A nanobody against an RHS repeat protein from Chloroflexota

The binder covers a surface where a helical stretch of the target lies alongside strands and loops, presenting aromatic side chains, charged groups and exposed backbone. The target is an RHS repeat protein from Chloroflexota, possibly a single domain of it, and the binder is a nanobody (VHH). All structures and binding outcomes here come from computation, not measurement.

Target sequence: MRVDVKPLTHWVIYKGYTVRFTRRSPQRTEGVLTTPEGVQVRFTYDASNRIITLPNERIRIDEYGWEVERMPYEPSNDT

Starting nanobody: QVQLQESGGGLVQPGGSLRLSCAASGRTSGINLMSWFRQAPGKEREFVAVANRELGRSFYADSVQGRFTVSRDDAKNTVYLQMNSLKPEDTAVYYCAIEQRLTRYKNRIYWGQGTQVTVSS

Modelled complex:
Amino acid sequence: MRVDVKPLTHWVIYKGYTVRFTRRSPQRTEGVLTTPEGVQVRFTYDASNRIITLPNERIRIDEYGWEVERMPYEPSNDT
Amino acid sequence: QVQLQESGGGLVQPGGSLRLSCAASGRTSGINLMSWFRQAPGKEREFVAVANRELGRSFYADSVQGRFTVSRDDAKNTVYLQMNSLKPEDTAVYYCAIEQRLTRYKNRIYWGQGTQVTVSS
Repeated sequence: MRVDVKPLTHWVIYKGYTVRFTRRSPQRTEGVLTTPEGVQVRFTYDASNRIITLPNERIRIDEYGWEVERMPYEPSNDT
Repeated sequence: QVQLQESGGGLVQPGGSLRLSCAASGRTSGINLMSWFRQAPGKEREFVAVANRELGRSFYADSVQGRFTVSRDDAKNTVYLQMNSLKPEDTAVYYCAIEQRLTRYKNRIYWGQGTQVTVSS
């Protein structure tokens, strides 16, 4: 199974980010984004629903990499 | 609602230049990304260039880097694409696309109808 990361790649360009991939699997891509300001942020990308998960939010993108929706996100509390 | 009107397409010889324009009208507040895509016959629509208002920076597809320049005039809500050193492989319908922020959480994407660029002897 192939992971279609083309929408993510376009989104990265539009935002002026750079990206380093740390893990790729059939439906999930993981890595580190570097913002235009030089800030590094971990992310995951789920190609099945085109959701980018950041520490404090999720972003849904369309097939061309345009942001359609931003959603607040808090990781599970495991304590 | 936003309406987009592209102009400036046409027939040009290899090595020539064209300048495309895309004017946004209607409810134009909140426009951030203004961009160009293109679609050649039998191919998928592909990204060409984007001007990001919030960053004040522009980004390009590798295939056009150094030959094309995107710019914008925010007072006129207009994006331009200056295309230099044109090649036959640049032949395509060129589409304007914009991102309008509706809220902090939602955007709306608008596409123009396209303008034909043909690079041929």

Residues are numbered sequentially along each chain, not by an antibody scheme. Every mutation is in the binder, and each trial is built on and compared with the running best, initially the starting nanobody.

Trial 1. What does Ser35Tyr do in CDR1? Prediction: A large predicted loss, so the starting design stays. Ser35 rests against the target's Trp66, whereas the tyrosine variant yields no reliable model of the complex. A bulky ring probably cannot fit where the small serine sits.

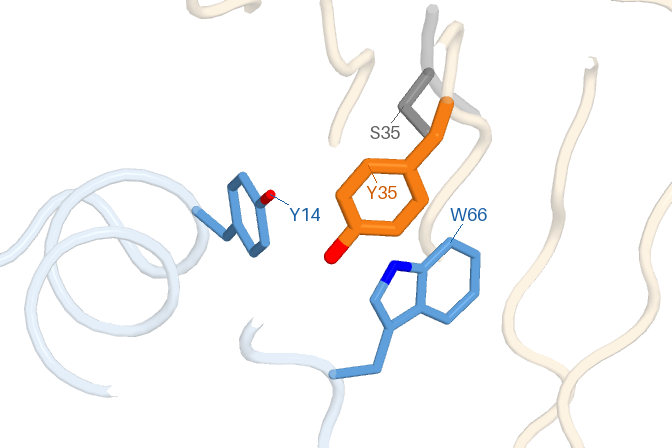
Ser35Tyr near target Tyr14 and Trp66, with the old side chain gray, the new one orange and target residues blue. These views use one predicted model apiece and draw its polar contacts as dashes; only those that persist from model to model count as bonds in the text.

Trial 2. How does Val50Phe in CDR2 fare? Prediction: The variant is a poorer predicted binder and is dropped. Val50 packs against Tyr14 in the target's helix, and phenylalanine reaches Ile13 as well. Binder Leu33 also meets Tyr14, but binder Phe47 loses Ile13, suggesting that the ring disturbs its neighbours' fit.

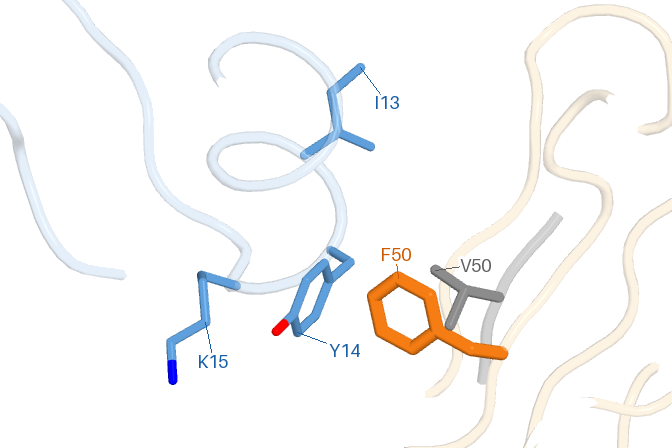
Val50Phe with target Ile13, Tyr14 and Lys15.

Trial 3. What follows from Leu33Tyr/Arg104Glu, in CDR1 and CDR3? Prediction: A predicted loss, and neither is kept. Tyr33 retains leucine's contact with target Trp66 and adds both packing and a backbone hydrogen bond at Tyr14. Binder Glu99 gains a hydrogen bond to the backbone of target Glu67, while position 104 only grazes target Arg70 before and after. These added contacts do not explain the loss, and neither mutation can be singled out.

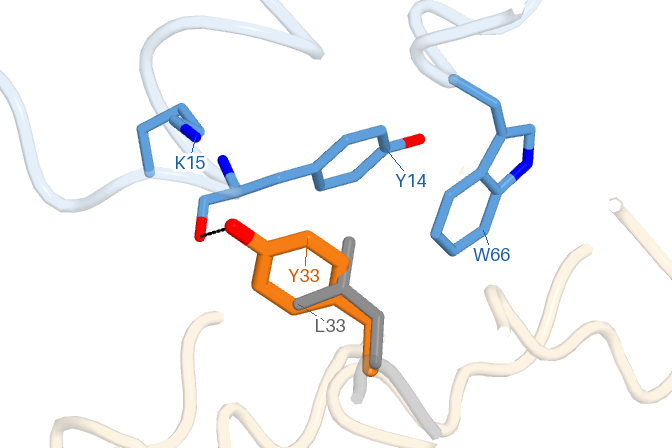
Leu33Tyr with target Tyr14, Lys15 and Trp66.

Trial 4. What is the effect of Val50Ala in CDR2? Prediction: This is a poorer predicted binder, so valine stays. Alanine has no lasting hold on target Tyr14; again binder Leu33 picks up that ring and binder Phe47 leaves Ile13. With both a larger and a smaller residue doing worse, the space seems suited to valine.

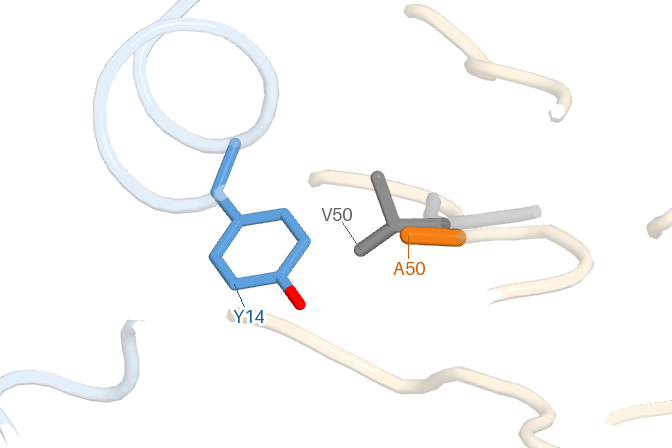
Val50Ala with target Tyr14.

Trial 5. What happens with Arg101Lys in CDR3? Prediction: Predicted binding is essentially unchanged, and arginine remains. Arg101 lies near the target's similarly charged Lys15 and Arg70, while lysine makes no persistent contact. Any repulsion there appears to cost little, although lysine is itself still positive.

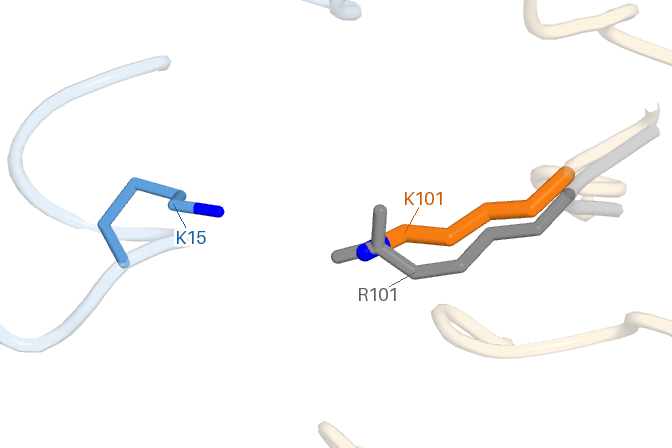
Arg101Lys with target Lys15.

Trial 6. How does the design respond to Lys106Pro in CDR3? Prediction: There is no clear predicted gain or loss, and lysine stays. Lys106 brushes target Val68 and Glu69, and proline settles against Val68. Meanwhile, binder Tyr105 loses its backbone hydrogen bond with Arg70 and its packing on Pro72, and binder Asn107 loses its bond to the Glu67 backbone. The new packing may offset these losses.

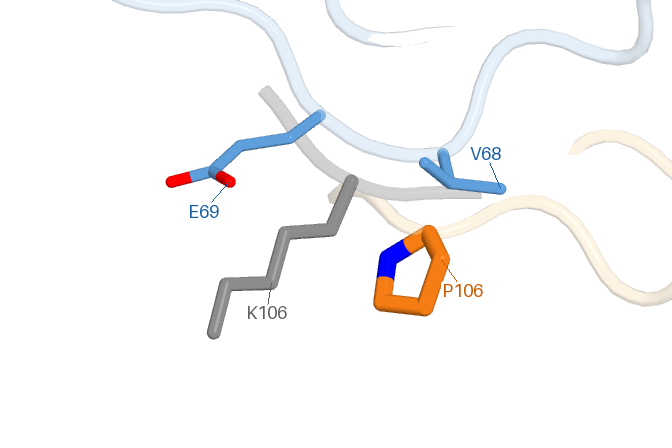
Lys106Pro with target Val68 and Glu69.

Trial 7. What comes of Arg57Thr/Ile109Arg, in CDR2 and CDR3? Prediction: The pair gives a predicted loss and is discarded. Thr57 gives up arginine's faint contact with target Pro36. Arg109 keeps isoleucine's packing on target Trp66, reaches Tyr64 and forms a salt bridge with Asp62, while binder Phe47 loses Ile13. Placing a charge among aromatic rings may cost more than the bridge returns, but either mutation could be responsible.

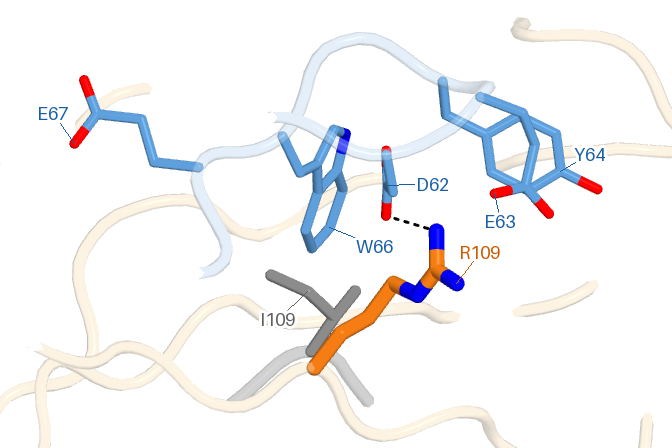
Ile109Arg with target Asp62, Glu63, Tyr64, Trp66 and Glu67.

Trial 8. What does Glu99Pro do in CDR3? Prediction: It makes a better predicted binder, which becomes the running best. Both residues pack against target Trp66, but proline removes a negative charge from beside target Glu67. Binder Asn107 now packs against Glu67, although binder Tyr105 stops packing against Arg70. Relief of repulsion is a likely cause, and proline may also stiffen the loop.

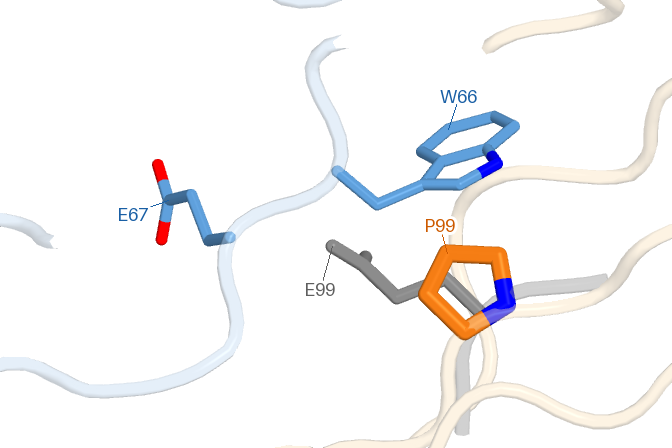
Glu99Pro with target Trp66 and Glu67.

Trial 9. How does Ala97Ile/Tyr105Arg in CDR3 fare? Prediction: A predicted gain, and both mutations are carried forward. The contact partners stay the same: position 97 packs against target Trp66, and position 105 touches Pro72 and pairs backbone to backbone with Arg70. Isoleucine may cover the tryptophan more fully, and arginine may suit the nearby target Glu69, but their contributions cannot be separated.

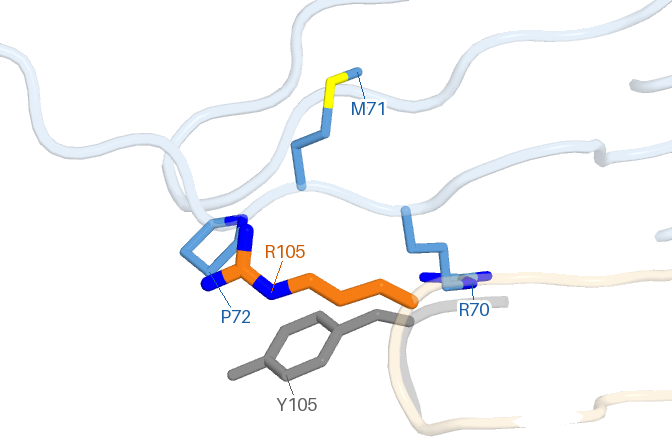
Tyr105Arg with target Arg70, Met71 and Pro72.

Trial 10. What is the effect of Asn107Lys in CDR3? Prediction: The variant is a much poorer predicted binder, so asparagine is retained. Asn107 packs against target Glu67 and Val68 and hydrogen bonds to the backbone of each. With lysine, no dependable binding arrangement emerges. Asparagine's short amide probably fits this strand edge in a way that a long, charged chain cannot.

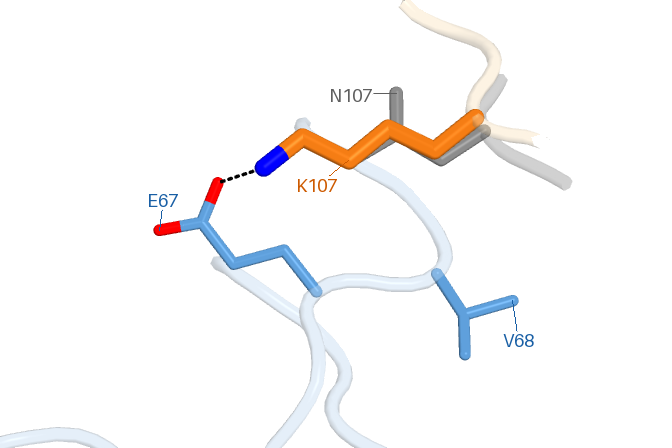
Asn107Lys with target Glu67 and Val68.

Trial 11. What happens with Leu102Ile in CDR3? Prediction: The result is a predicted gain and a new running best. Neither residue touches the target consistently, so contacts offer no explanation. Isoleucine branches closer to the backbone and might favor a useful loop shape.

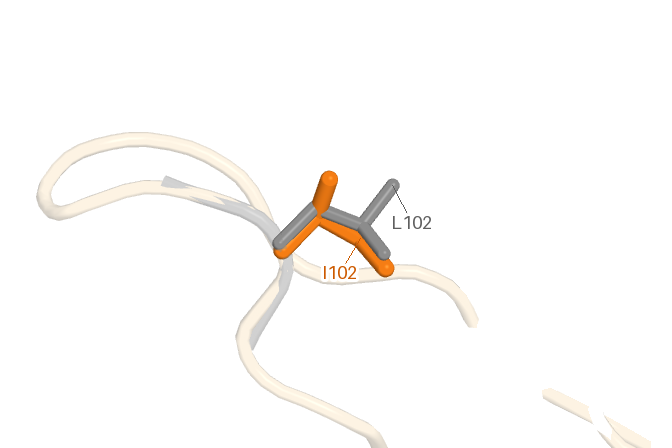
Leu102Ile, with no target residue close enough to be drawn.

Trial 12. What follows from Ser35Asn in CDR1? Prediction: The predicted loss is large, and serine stays. Asparagine still touches target Trp66, but binder Leu33 shifts from Trp66 to Tyr14, and binder Trp111 gains contact with Trp66. Taken with the tyrosine result, this suggests a cramped site where even modest extra bulk upsets the packing.

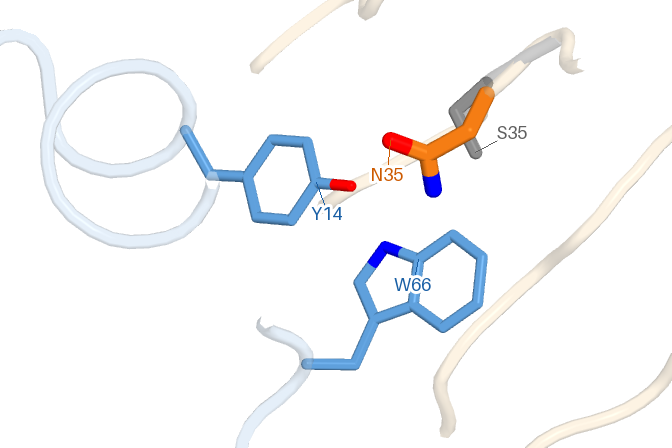
Ser35Asn with target Tyr14 and Trp66.

Trial 13. How does the design respond to Lys106Leu in CDR3? Prediction: It is about as good a predicted binder as the running best, which stands. Leucine turns lysine's glancing contacts into packing against target Glu69, and binder Arg105 forms a salt bridge with that glutamate. Since proline is also neutral here, the position seems tolerant.

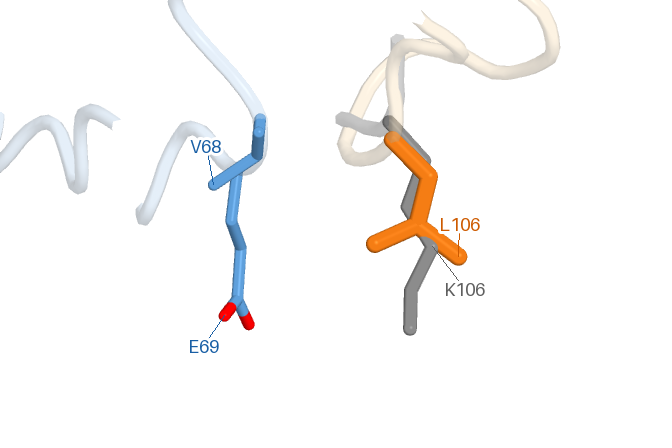
Lys106Leu with target Val68 and Glu69.

Trial 14. What comes of Arg57Gly/Ile97Val, in CDR2 and CDR3? Prediction: A poorer predicted binder results, and neither mutation is adopted. Glycine loses the slight touch on target Pro36, while valine still meets Trp66 with one carbon fewer than isoleucine. Thinner packing could explain the loss. So could removing Arg57, which is also replaced in trial 7.

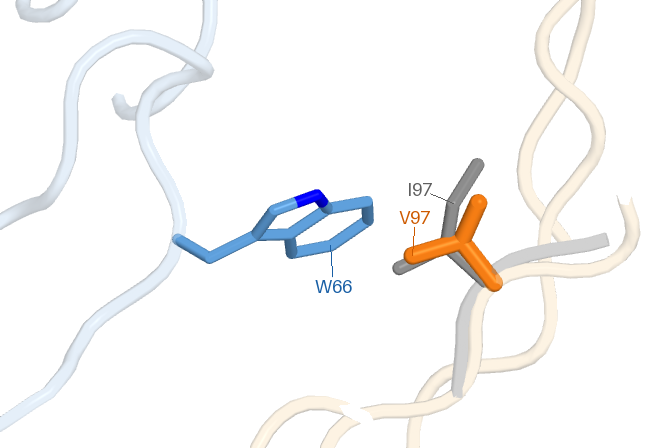
Ile97Val with target Trp66.

Trial 15. What does Val50Tyr do in CDR2? Prediction: It brings a large predicted loss and is set aside. Valine packs against target Tyr14, but with tyrosine the complex cannot be modelled with confidence. The ring probably crowds the site as phenylalanine seems to, with a hydroxyl to accommodate as well.

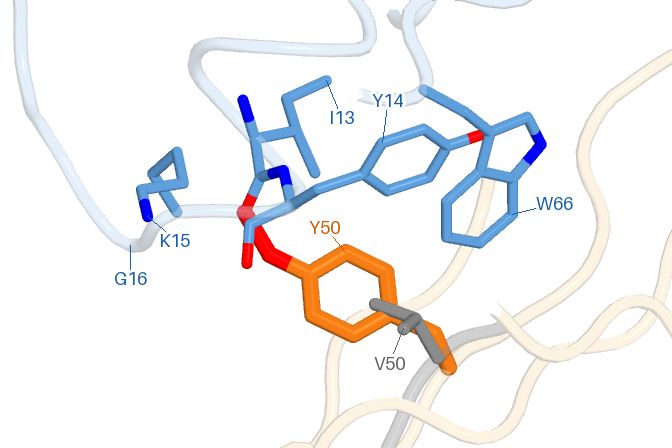
Val50Tyr with target Ile13, Tyr14, Lys15, Gly16 and Trp66.

Trial 16. How does Arg105Glu in CDR3 fare? Prediction: This is a far poorer predicted binder, so arginine stays. Glutamate keeps the backbone hydrogen bond with target Arg70 and adds packing against it, while binder Phe37 gains contact with Tyr14. The contacts alone do not account for the loss. Repulsion from target Glu69 is plausible, and would fit the better results with neutral tyrosine and positive arginine.

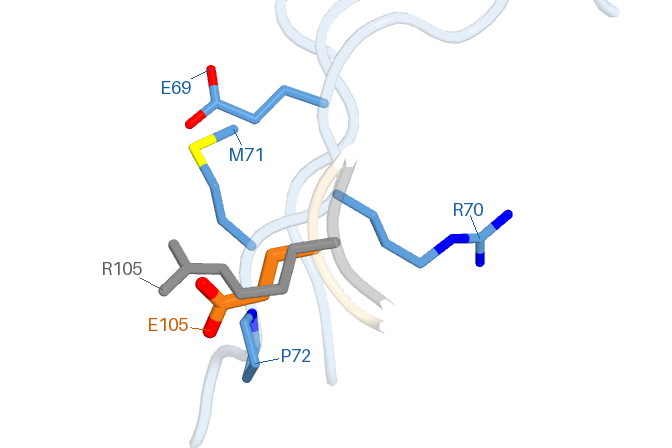
Arg105Glu with target Glu69, Arg70, Met71 and Pro72.

The best design overall is the one from trial 11, carrying Ala97Ile/Glu99Pro/Leu102Ile/Tyr105Arg, all in CDR3. It is a far better predicted binder than the start, and its interface is modelled with confidence.

Final nanobody: QVQLQESGGGLVQPGGSLRLSCAASGRTSGINLMSWFRQAPGKEREFVAVANRELGRSFYADSVQGRFTVSRDDAKNTVYLQMNSLKPEDTAVYYCIIPQRITRRKNRIYWGQGTQVTVSS

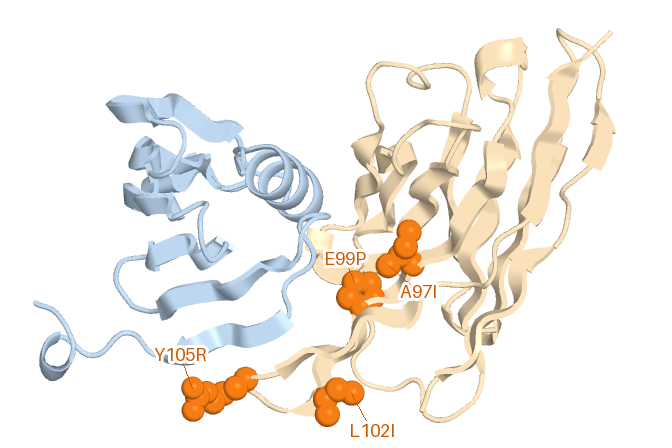
The whole final complex, with the target pale blue, the binder pale orange and side chains that differ from the start as orange spheres.

What does this target want from a binder? The predictions favor close, largely nonpolar packing around its aromatic residues. Target Trp66 is surrounded by binder Leu33, Ser35, Ile97, Pro99, Ile109 and Phe37, and target Tyr64 meets framework Phe37, Arg45 and Trp111. On the helix, binder Phe47, Val50 and Phe59 cover Ile13 and Tyr14 between them, while Asn52 bonds to the Tyr14 backbone. Among the residues tried, the preferred ones are small serine at 35, medium-sized valine at 50 and uncharged proline at 99.

Along the target's strand, the predictions favor asparagine at binder position 107, bonding to the backbone of Glu67 and Val68. They also favor arginine over glutamate at 105 and, away from direct contact, isoleucine over leucine at 102. Isoleucine at 97 is supported only by paired mutations, as is keeping Leu33, Arg57, Arg104 and Ile109. Position 106 appears permissive, and 101 accepts lysine. The predictions weigh against extra bulk at 35, aromatic rings or alanine at 50, lysine at 107, and glutamate at 99 or 105, near the target's own glutamates.